# Fitting an antibody to an exposed loop on a MerR-type domain

The surface this antibody covered was mostly a single loop, running from glycine and two isoleucines through a pair of acidic residues to a proline and an arginine, with glutamate-bearing helices alongside. It belongs to an HTH merR-type domain-containing protein from Chloroflexota.

Target sequence: MPIRINGSIYYRTAEAARIAGVSRSTLLRWVEKGIIEDTPRRDRRGWRLFTEEAVKEIKREASTVEESEQCGRVSGRQ

Starting antibody Fv: VH: QVQLVQSGAEVKKPGSSVKVSCKASGGSFNDYSIIWVRQAPGQGLEWMGRIIPISGNTNYAQKFQGRVTITADKSTTTAYMELSSLRSEDTAVYYCARTDKRKFYEGYPDWGQGTLVTVSS VL: DIQMTQSPSTLSASVGDRVTITCRASQSIDDYLAWYQQKPGKAPKLLIYKASNLQSGVPSRFSGSGSGTEFTLTISSLQPDDFATYYCQQLFLSPKTFGQGTKLEIK

Here is the predicted structure of the unmutated complex.
């Protein structure tokens, strides 16, 4: 459920994580540890609003992690 | 005390590439975001892009997308900015700067000394 | 991209004067604005972060205010060391754009 503010599209944390292919808790951990840039914008309830640019950065980070995990591991087992 | 030391001045021909280095010392490189900003002679500051060294995550200004590549080497605590297809308009002092990875919104407290890149036609 | 417009472009003033420099954003940036001082041949020096917070080691005669789209940097009593060029920067969205600068000159 993207949100439009002043002609720009934003995503709440759960939606940003879903689009990027990571769990909500993983995305929040990455923000907390500085692995990706946090967003300065909050909605009226205080929840994060991620830009389209931010979502693209999160997705790129997720793809990088997936590549590392697949190298040298048996697929289908955690 | 964090210090950022940049590589020396360069003179380049149009169409070539330049790679400027920025060596960080006095802190934990994995806690930083490294930013590149340039300044043409007599002009203002222009944000180019940044890297988060712990993840390799980059973000570039659209103006430089496709021409700029920012990288980091954690083992040498050094960031690099490479600008390709140089033109005379790329003549500028190139600065690296840093902020902490959890303070992206608070400005840049430390800057390198700047690297003059001259593109002569 | 968010455009940052400073005024005035050049400001002439005397030691002891109170001076104000204005920065306007093309859209709301909340309080994610920084001010820098730059002297010829030197890198910029951070003065103010998040619109109103004084960076460590910066004299208290410097102050910042504003939110949304309008911001000011104030020097309460100008000193000889304060003649320089001043830049604002928005840190709300990438690219984290700068204003065009304000040159503060001795009258």
């Amino acid at each position: 459920m993207p949100i439009r503010i002043n002609g720009s599209i934003y995503y709440r944390t759960a939606e940003a994580a879903r689009i990027a292919g990571v769990s909500r808790s993983t995305l929040l951990r990455w923000v907390e540890k500085g692995i990706i840039e946090d967003t300065p914008r909050r909605d009226r309830r205080g929840w994060r609003l991620f830009t389209e640019e931010a979502v693209k950065e999160i997705k790129r980070e997720a793809s990088t992690v997936e590549e590392s995990e697949q190298c040298g591991r048996v697929s289908g087992r955690q | 005390q964090v210090q950022l030391v940049q590589s020396g001045a360069e003179v380049k021909k149009p169409g070539s590439s330049v790679k400027v280095s920025c060596k960080a010392s006095g802190g934990s490189f994995n806690d930083y975001s490294i930013i590149w900003v340039r300044q043409a002679p007599g002009q203002g500051l222009e944000w180019m892009g940044r890297i988060i060294p712990i993840s390799g995550n980059t973000n570039y200004a659209q103006k430089f997308q496709g021409r700029v590549t920012i990288t980091a080497d954690k083992s040498t605590t050094t960031a690099y900015m490479e600008l390709s297809s140089l033109r005379s308009e790329d003549t500028a002092v190139y600065y690296c700067a840093r902020t902490d990875k959890r303070k992206f919104y608070e400005g840049y407290p430390d800057w390198g000394q700047g690297t003059l890149v001259t593109v002569s036609s | 991209d968010i455009q940052m417009t400073q005024s005035p472009s050049t400001l002439s003033a005397s030691v002891g004067d109170r001076v104000t420099i204005t920065c306007r954003a093309s859209q709301s940036i909340d309080d994610y604005l920084a001010w820098y001082q730059q002297k010829p041949g030197k890198a910029p020096k951070l003065l103010i972060y998040k619109a109103s917070n004084l960076q460590s080691g910066v004299p208290s005669r410097f102050s910042g205010s504003g939110s949304g789209t309008e911001f000011t940097l104030t020097i309460s009593s100008l000193q000889p060391d304060d003649f320089a060029t001043y830049y604002c920067q928005q840190l709300f969205l990438s690219p984290k754009t700068f204003g065009q600068g304000t040159k503060l000159e001795i009258k």

Numbering is sequential along each chain, and residues without a heavy-chain or light-chain label are the target's. The structures and binding effects all came from a prediction model, so they are plausible estimates rather than measurements.

## Heavy-chain Ser55→Asn and Tyr105→Asn, light-chain Ser94→Tyr

Heavy-chain Ser55 lay against Ile35 and hydrogen-bonded to its backbone. Heavy-chain Tyr105 covered Asp38, Thr39 and Pro40, bonding to the backbone of the first two, while light-chain Ser94 grazed Glu37 and Glu53.

The mutant ranked lower than the start. Light-chain Tyr94 bonded to Glu37, and heavy-chain Asn55 kept its backbone bond, but heavy-chain Asn105 only brushed Pro40. Losing the ring's broad contact probably outweighed the gain.

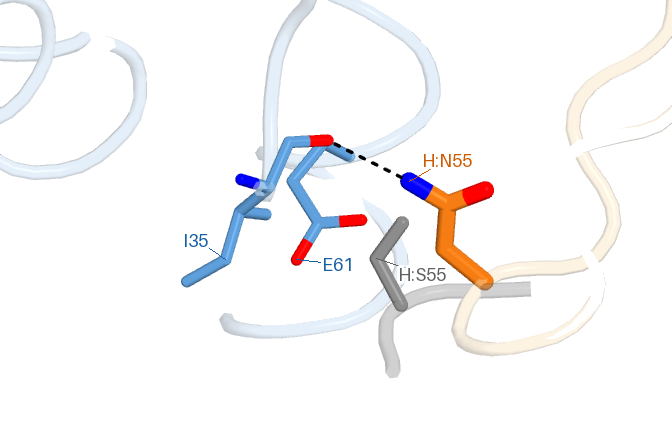
Heavy-chain Ser55→Asn near Ile35 and Glu61, with the old side chain gray, the new one orange and target residues blue. Only one of the repeated predictions is pictured each time, with dashes for its possible hydrogen bonds; some don't hold up in repeat predictions, and the text doesn't count them.

## Heavy-chain Phe104→Tyr and Tyr105→Arg, light-chain Leu93→Lys

Heavy-chain Phe104 rested on Glu37, heavy-chain Tyr105 spanned Asp38 to Pro40, and light-chain Leu93 skimmed Tyr10 and Thr51.

The predicted effect was negative. No reliable binding arrangement emerged, leaving the cause open, although the same tyrosine had again been removed.

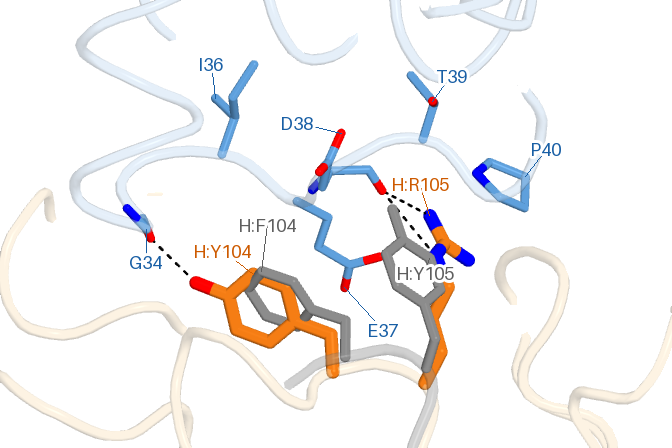
Heavy-chain Phe104→Tyr and Tyr105→Arg beside Glu37, Asp38, Thr39 and Pro40.

## Heavy-chain Arg50→Tyr and Lys101→Glu, light-chain Phe92→Tyr

Heavy-chain Arg50 formed salt bridges with Glu37 and Glu57. Heavy-chain Lys101 touched Lys33 and Gly34, bonding to the former's backbone, and light-chain Phe92 leaned on Pro40 and Arg41.

These mutations were predicted to impair binding severely, and the antibody's placement became uncertain. Removing two positive charges and adding a negative one plausibly suited this acidic surface poorly.

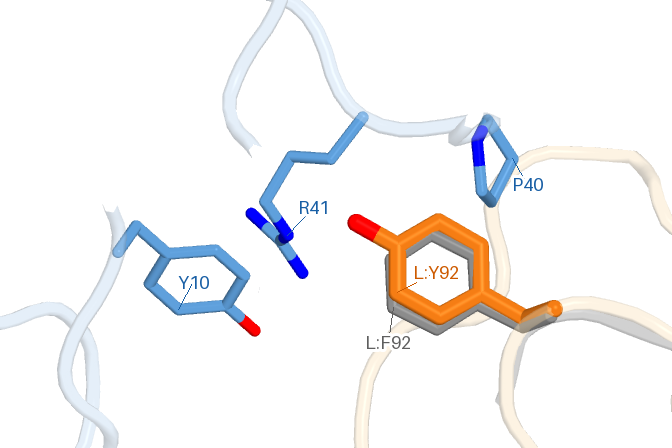
Light-chain Phe92→Tyr, overlaid on the earlier pose, with Tyr10, Pro40 and Arg41.

## Heavy-chain Arg102→Tyr, light-chain Tyr32→Phe and Ser94→Asp

Light-chain Tyr32 sat against Pro40. Heavy-chain Arg102 had only marginal contact with Glu32, as did light-chain Ser94 with Glu37 and Glu53.

This mutant ranked far lower, with no dependable model of the complex. An aspartate near two glutamates may have been repelled, but that mutation was never tested alone.

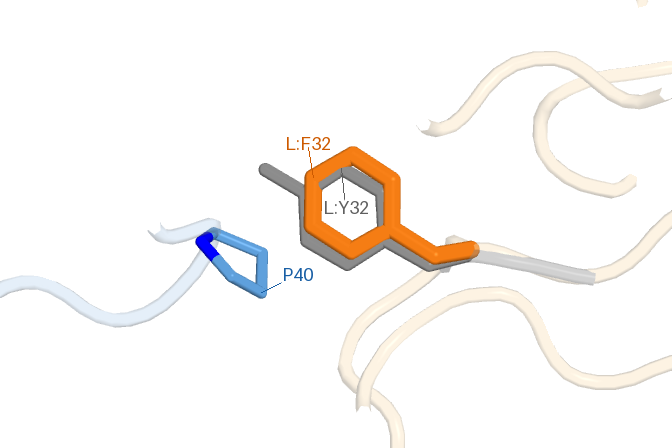
Light-chain Tyr32→Phe next to Pro40, overlaid on the earlier pose.

## Heavy-chain Asn57→Lys, light-chain Leu93→Ser and Lys96→Tyr

Heavy-chain Asn57 contacted Glu57, light-chain Leu93 sat at the fringe by Tyr10 and Thr51, and light-chain Lys96 made a salt bridge with Glu37.

The combination was predicted to be very harmful. The antibody could not be placed with confidence, so there were no contacts to show which mutation was responsible.

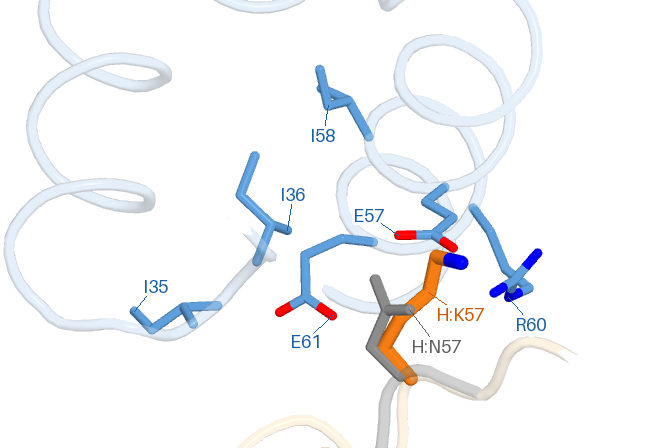
Heavy-chain Asn57→Lys, overlaid on the earlier pose, near Ile35, Glu57, Arg60 and Glu61.

## Heavy-chain Ser55→Asn, Lys101→Thr and Arg102→Pro

Heavy-chain Ser55 held Ile35, heavy-chain Lys101 met Lys33 and Gly34, and heavy-chain Arg102 just reached Glu32.

The modelled interface deteriorated. Heavy-chain Asn55 added a hydrogen bond to Glu61 but stopped nestling against Ile35. Heavy-chain Thr101 touched only Gly34, and heavy-chain Pro102 had no lasting contact. Heavy-chain Ile52 also let go of Ile36, and heavy-chain Asn59 of Glu53, suggesting a generally looser fit.

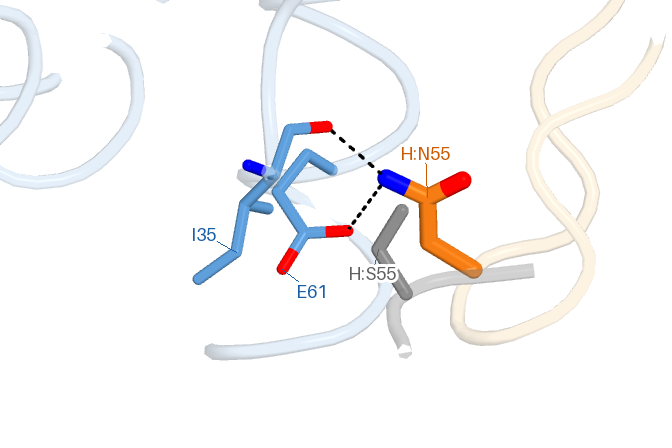
Heavy-chain Ser55→Asn with Ile35 and Glu61.

## Heavy-chain Ser55→Ala and Phe104→Gln

Heavy-chain Ser55 offered a hydrogen bond to the Ile35 backbone, and heavy-chain Phe104 lay over Glu37.

The predicted effect was strongly negative, and no convincing pose was found. Alanine lacks a hydroxyl for that bond, which may have contributed. The starting antibody remained the best design so far.

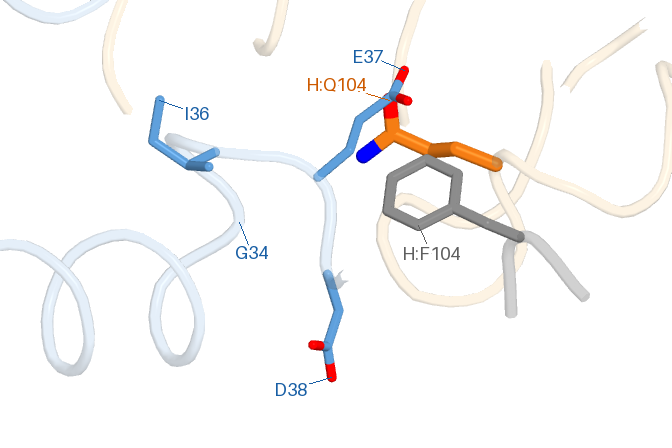
Heavy-chain Phe104→Gln near Gly34, Ile36, Glu37 and Asp38.

## Heavy-chain Phe104→Ser, light-chain Tyr32→Phe and Phe92→Trp

Heavy-chain Phe104 covered Glu37 without bonding to it. Light-chain Tyr32 and Phe92 both met Pro40, with the latter also reaching Arg41.

The mutant ranked higher, and all three mutations were carried forward. Heavy-chain Ser104 hydrogen-bonded to Glu37, and heavy-chain Arg50 now pressed against that glutamate too. Light-chain Phe32 stayed on Pro40, while light-chain Trp92 kept both contacts and bonded to Arg41 through its own backbone. A small hydroxyl probably suited the carboxylate better than a nonpolar ring, though the credit could not be divided.

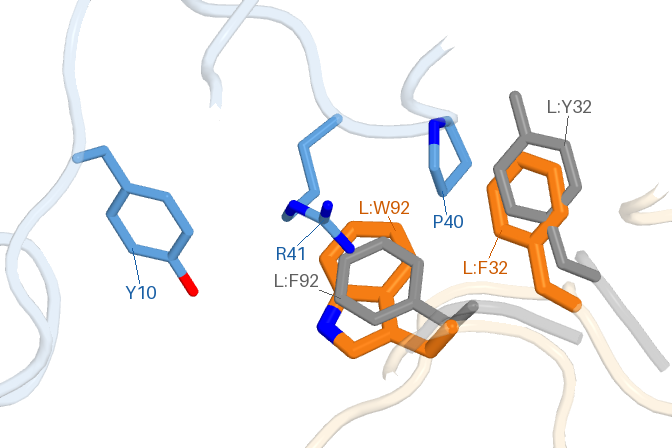
Light-chain Phe92→Trp and Tyr32→Phe with Tyr10, Pro40 and Arg41.

## Heavy-chain Arg50→His, Thr58→His and Ser104→Tyr

Heavy-chain Arg50 bridged Glu37 and Glu57, the backbone of heavy-chain Thr58 bonded to Arg60, and heavy-chain Ser104 bonded to Glu37.

The mutant fell far below the best design so far in the ranking, with its position unresolved. Histidine is shorter than arginine and mostly neutral, so it probably could not serve both glutamates.

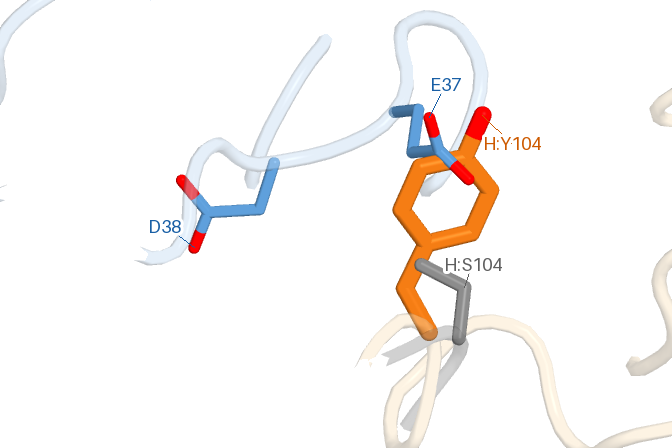
Heavy-chain Ser104→Tyr beside Glu37 and Asp38, overlaid on the earlier pose.

## Light-chain Leu91→Ser and Lys96→Tyr

Light-chain Leu91 grazed Pro40, and light-chain Lys96 paired its charge with Glu37.

The two mutations were predicted to improve binding and were kept. Light-chain Tyr96 both lay against Glu37 and hydrogen-bonded to it, while light-chain Ser91 remained peripheral. Heavy-chain Asn57 gained a bond to the Ile35 backbone and heavy-chain Arg102 met Lys33, although heavy-chain Asn59 lost its bonds to Glu53 and Glu57.

Light-chain Lys96→Tyr had appeared earlier in a much lower-ranked mutant, so its companions or the surrounding design apparently mattered. Perhaps the smaller serine left room for the ring.

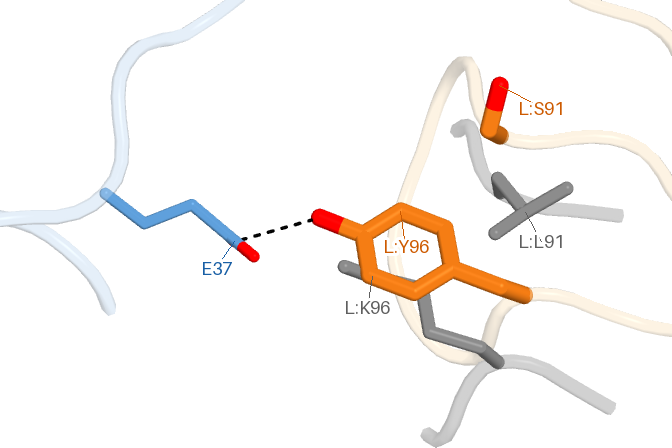
Light-chain Lys96→Tyr and Leu91→Ser with Glu37.

## Heavy-chain Ile52→Val and Ser55→Gly, light-chain Leu93→Phe

At this stage heavy-chain Ile52 touched Glu37, heavy-chain Ser55 held Ile35, and light-chain Leu93 brushed Tyr10, Arg41 and Thr51.

The set was predicted to be highly harmful and gave no trustworthy complex. Trimming two neighboring heavy-chain side chains may have left the loop without enough support.

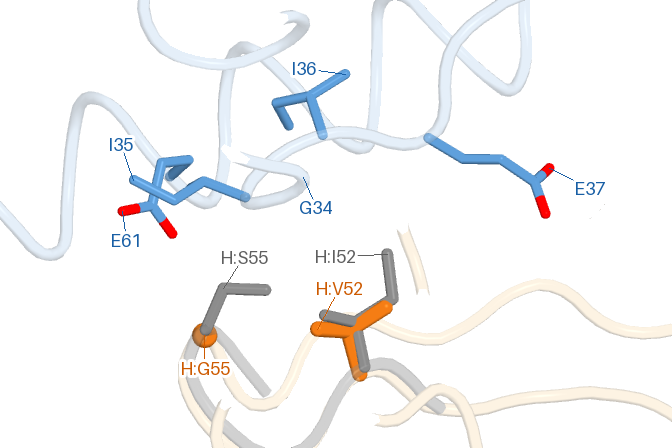
Heavy-chain Ile52→Val and Ser55→Gly, overlaid on the earlier pose, near Ile35, Ile36 and Glu37.

## Heavy-chain Arg50→Tyr, Ser55→Thr and Tyr105→Val

Heavy-chain Arg50 engaged Glu37 and Glu57, and heavy-chain Ser55 engaged Ile35. Heavy-chain Tyr105 stretched from Glu37 to Pro40, bonding to the Asp38 backbone.

Predicted binding was greatly impaired, and the pose was unclear. Threonine retained a hydroxyl, but losing both the charge and the ring that lay along the loop was probably too costly.

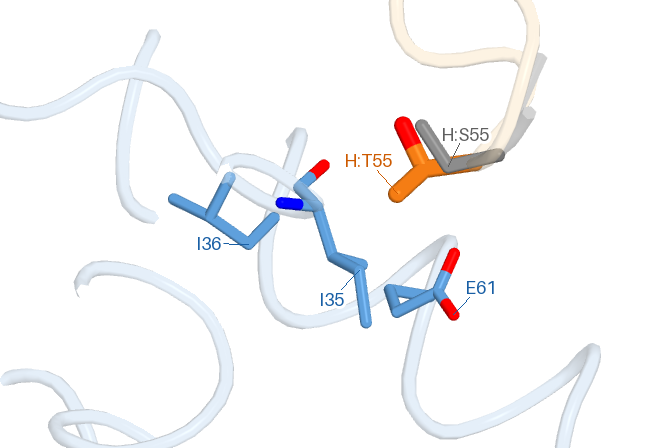
Heavy-chain Ser55→Thr with Ile35, Ile36 and Glu61, overlaid on the earlier pose.

## Heavy-chain Pro53→Leu and Lys101→Pro, light-chain Leu93→Ile

Heavy-chain Pro53 made no consistent contact, heavy-chain Lys101 now touched only Gly34, and light-chain Leu93 hovered near Tyr10, Arg41 and Thr51.

The modelled interface improved, making this the best design so far. Heavy-chain Pro101 stayed on Gly34 and gained a backbone-to-backbone hydrogen bond with Asp38, and light-chain Ile93 settled against Arg41. Heavy-chain Leu53 still had no regular partner, but its neighbors closed in: heavy-chain Ile52 on Ile35 and Ile36, and heavy-chain Ile54 on Ile35. Exchanging prolines may have reshaped both heavy-chain loops for a closer fit.

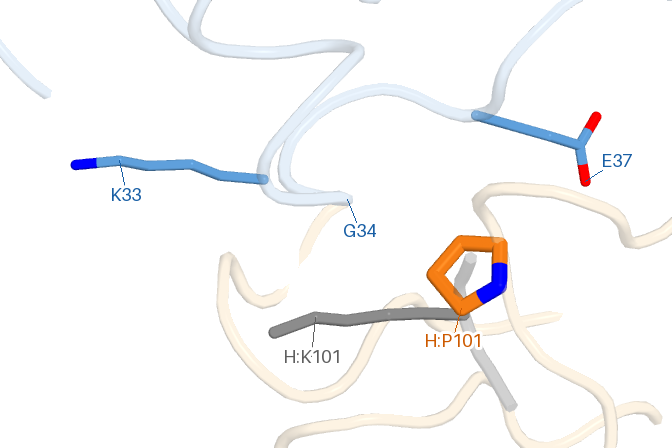
Heavy-chain Lys101→Pro near Lys33, Gly34 and Glu37.

## Heavy-chain Ser55→Val, light-chain Ser91→Phe and Trp92→Leu

Heavy-chain Ser55 bonded to the Ile35 backbone, and light-chain Ser91 skimmed Pro40. Light-chain Trp92 covered Pro40 and Arg41, with a backbone bond to the latter.

This mutant ranked much lower. Heavy-chain Val55 touched Ile35 and Glu61 and made a backbone bond to Arg77, but neither it nor heavy-chain Asn57 bonded to Ile35. Light-chain Phe91 stayed marginal, and light-chain Leu92 kept only its side-on contact with Arg41. New peripheral contacts, including a salt bridge from light-chain Asp30 to Arg41, apparently could not compensate.

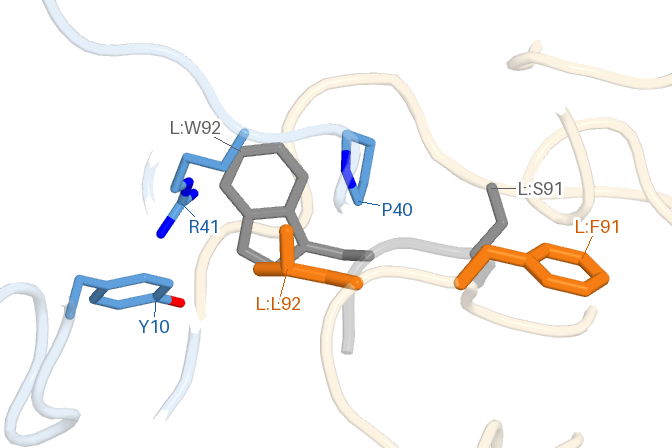
Light-chain Trp92→Leu and Ser91→Phe with Tyr10, Pro40 and Arg41.

## Light-chain Phe32→Tyr, Trp92→Leu and Ile93→Leu

Light-chain Phe32 rested on Pro40, light-chain Ile93 on Arg41, and light-chain Trp92 on both.

The mutations were predicted to be harmful. Light-chain Tyr32 added a bond to the Pro40 backbone, and light-chain Asp30 paired with Arg41. However, light-chain Leu92 lost the backbone bond to Arg41, and light-chain Leu93 withdrew toward Tyr10 and Thr51. Heavy-chain Tyr105 also left Thr39, as in the previous mutant, hinting that the tryptophan helped seat the whole loop.

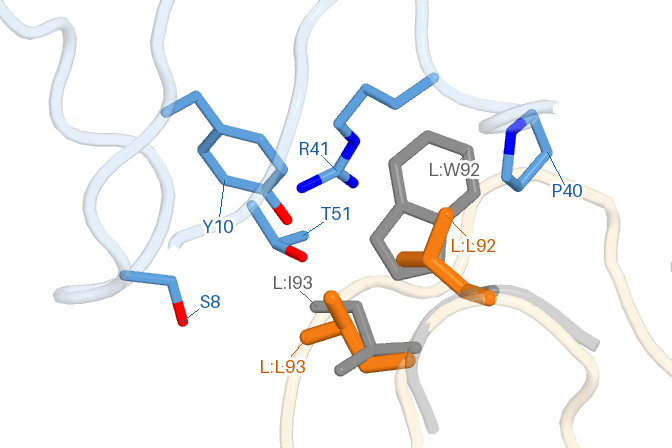
Light-chain Trp92→Leu and Ile93→Leu near Tyr10, Pro40, Arg41 and Thr51.

## Heavy-chain Ser55→Asp, light-chain Phe32→Leu and Ile93→Arg

Heavy-chain Ser55 contacted Ile35, light-chain Phe32 contacted Pro40, and light-chain Ile93 contacted Arg41.

The predicted effect was sharply negative, with no credible placement. Like charges may have clashed, since the new aspartate would sit near Glu61 and the new arginine near Arg41.

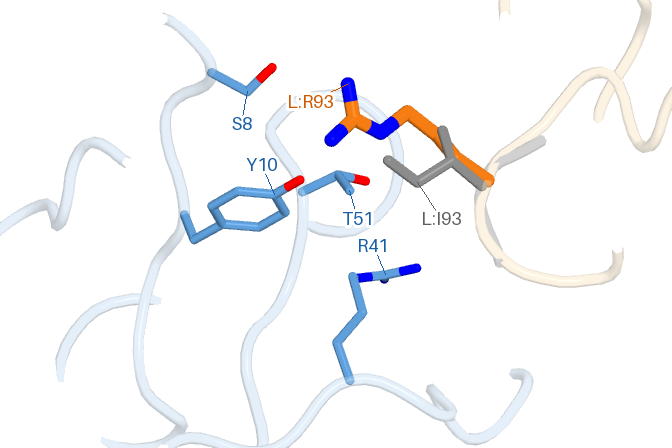
Light-chain Ile93→Arg, overlaid on the earlier pose, with Tyr10, Arg41 and Thr51.

## The final design and what the target wants

The best design carried heavy-chain Pro53→Leu, Lys101→Pro and Phe104→Ser, plus light-chain Tyr32→Phe, Leu91→Ser, Phe92→Trp, Leu93→Ile and Lys96→Tyr. It ranked far higher than the start, and its interface was predicted with confidence.

Final sequence: VH: QVQLVQSGAEVKKPGSSVKVSCKASGGSFNDYSIIWVRQAPGQGLEWMGRIILISGNTNYAQKFQGRVTITADKSTTTAYMELSSLRSEDTAVYYCARTDPRKSYEGYPDWGQGTLVTVSS VL: DIQMTQSPSTLSASVGDRVTITCRASQSIDDFLAWYQQKPGKAPKLLIYKASNLQSGVPSRFSGSGSGTEFTLTISSLQPDDFATYYCQQSWISPYTFGQGTKLEIK

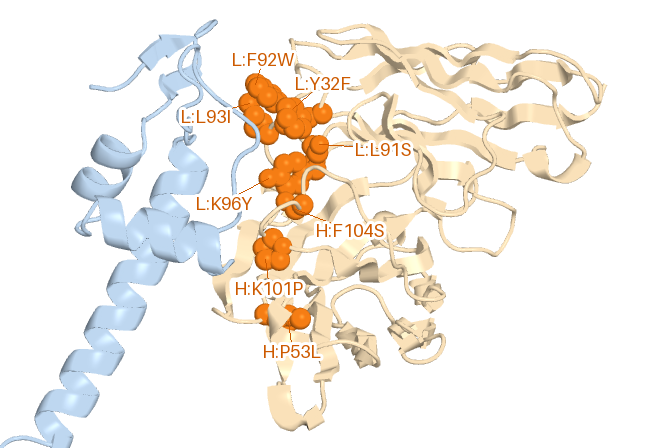
The final complex, with the target pale blue, the antibody pale orange and the mutated side chains as orange spheres.

The predictions favored surrounding Glu37 with complementary partners: the positive charge of heavy-chain Arg50, shared with Glu57, and the hydroxyls of heavy-chain Ser104 and light-chain Tyr96. Around Ile35, they favored nonpolar contact from heavy-chain Ile52 and Ile54 alongside backbone bonds from heavy-chain Ser55 and Asn57. Heavy-chain Pro101 fitted against Gly34. At the loop's far end, they favored aromatic rings on Pro40, from heavy-chain Tyr105 and light-chain Phe32 and Trp92, with light-chain Ile93 against Arg41.

Every mutant that replaced heavy-chain Arg50, Ser55 or Tyr105 ranked lower, as did those that added an acidic residue or put leucine in place of light-chain Trp92. Because mutations always came in groups, no single one was shown to be responsible, but these were the changes the predictions argued against.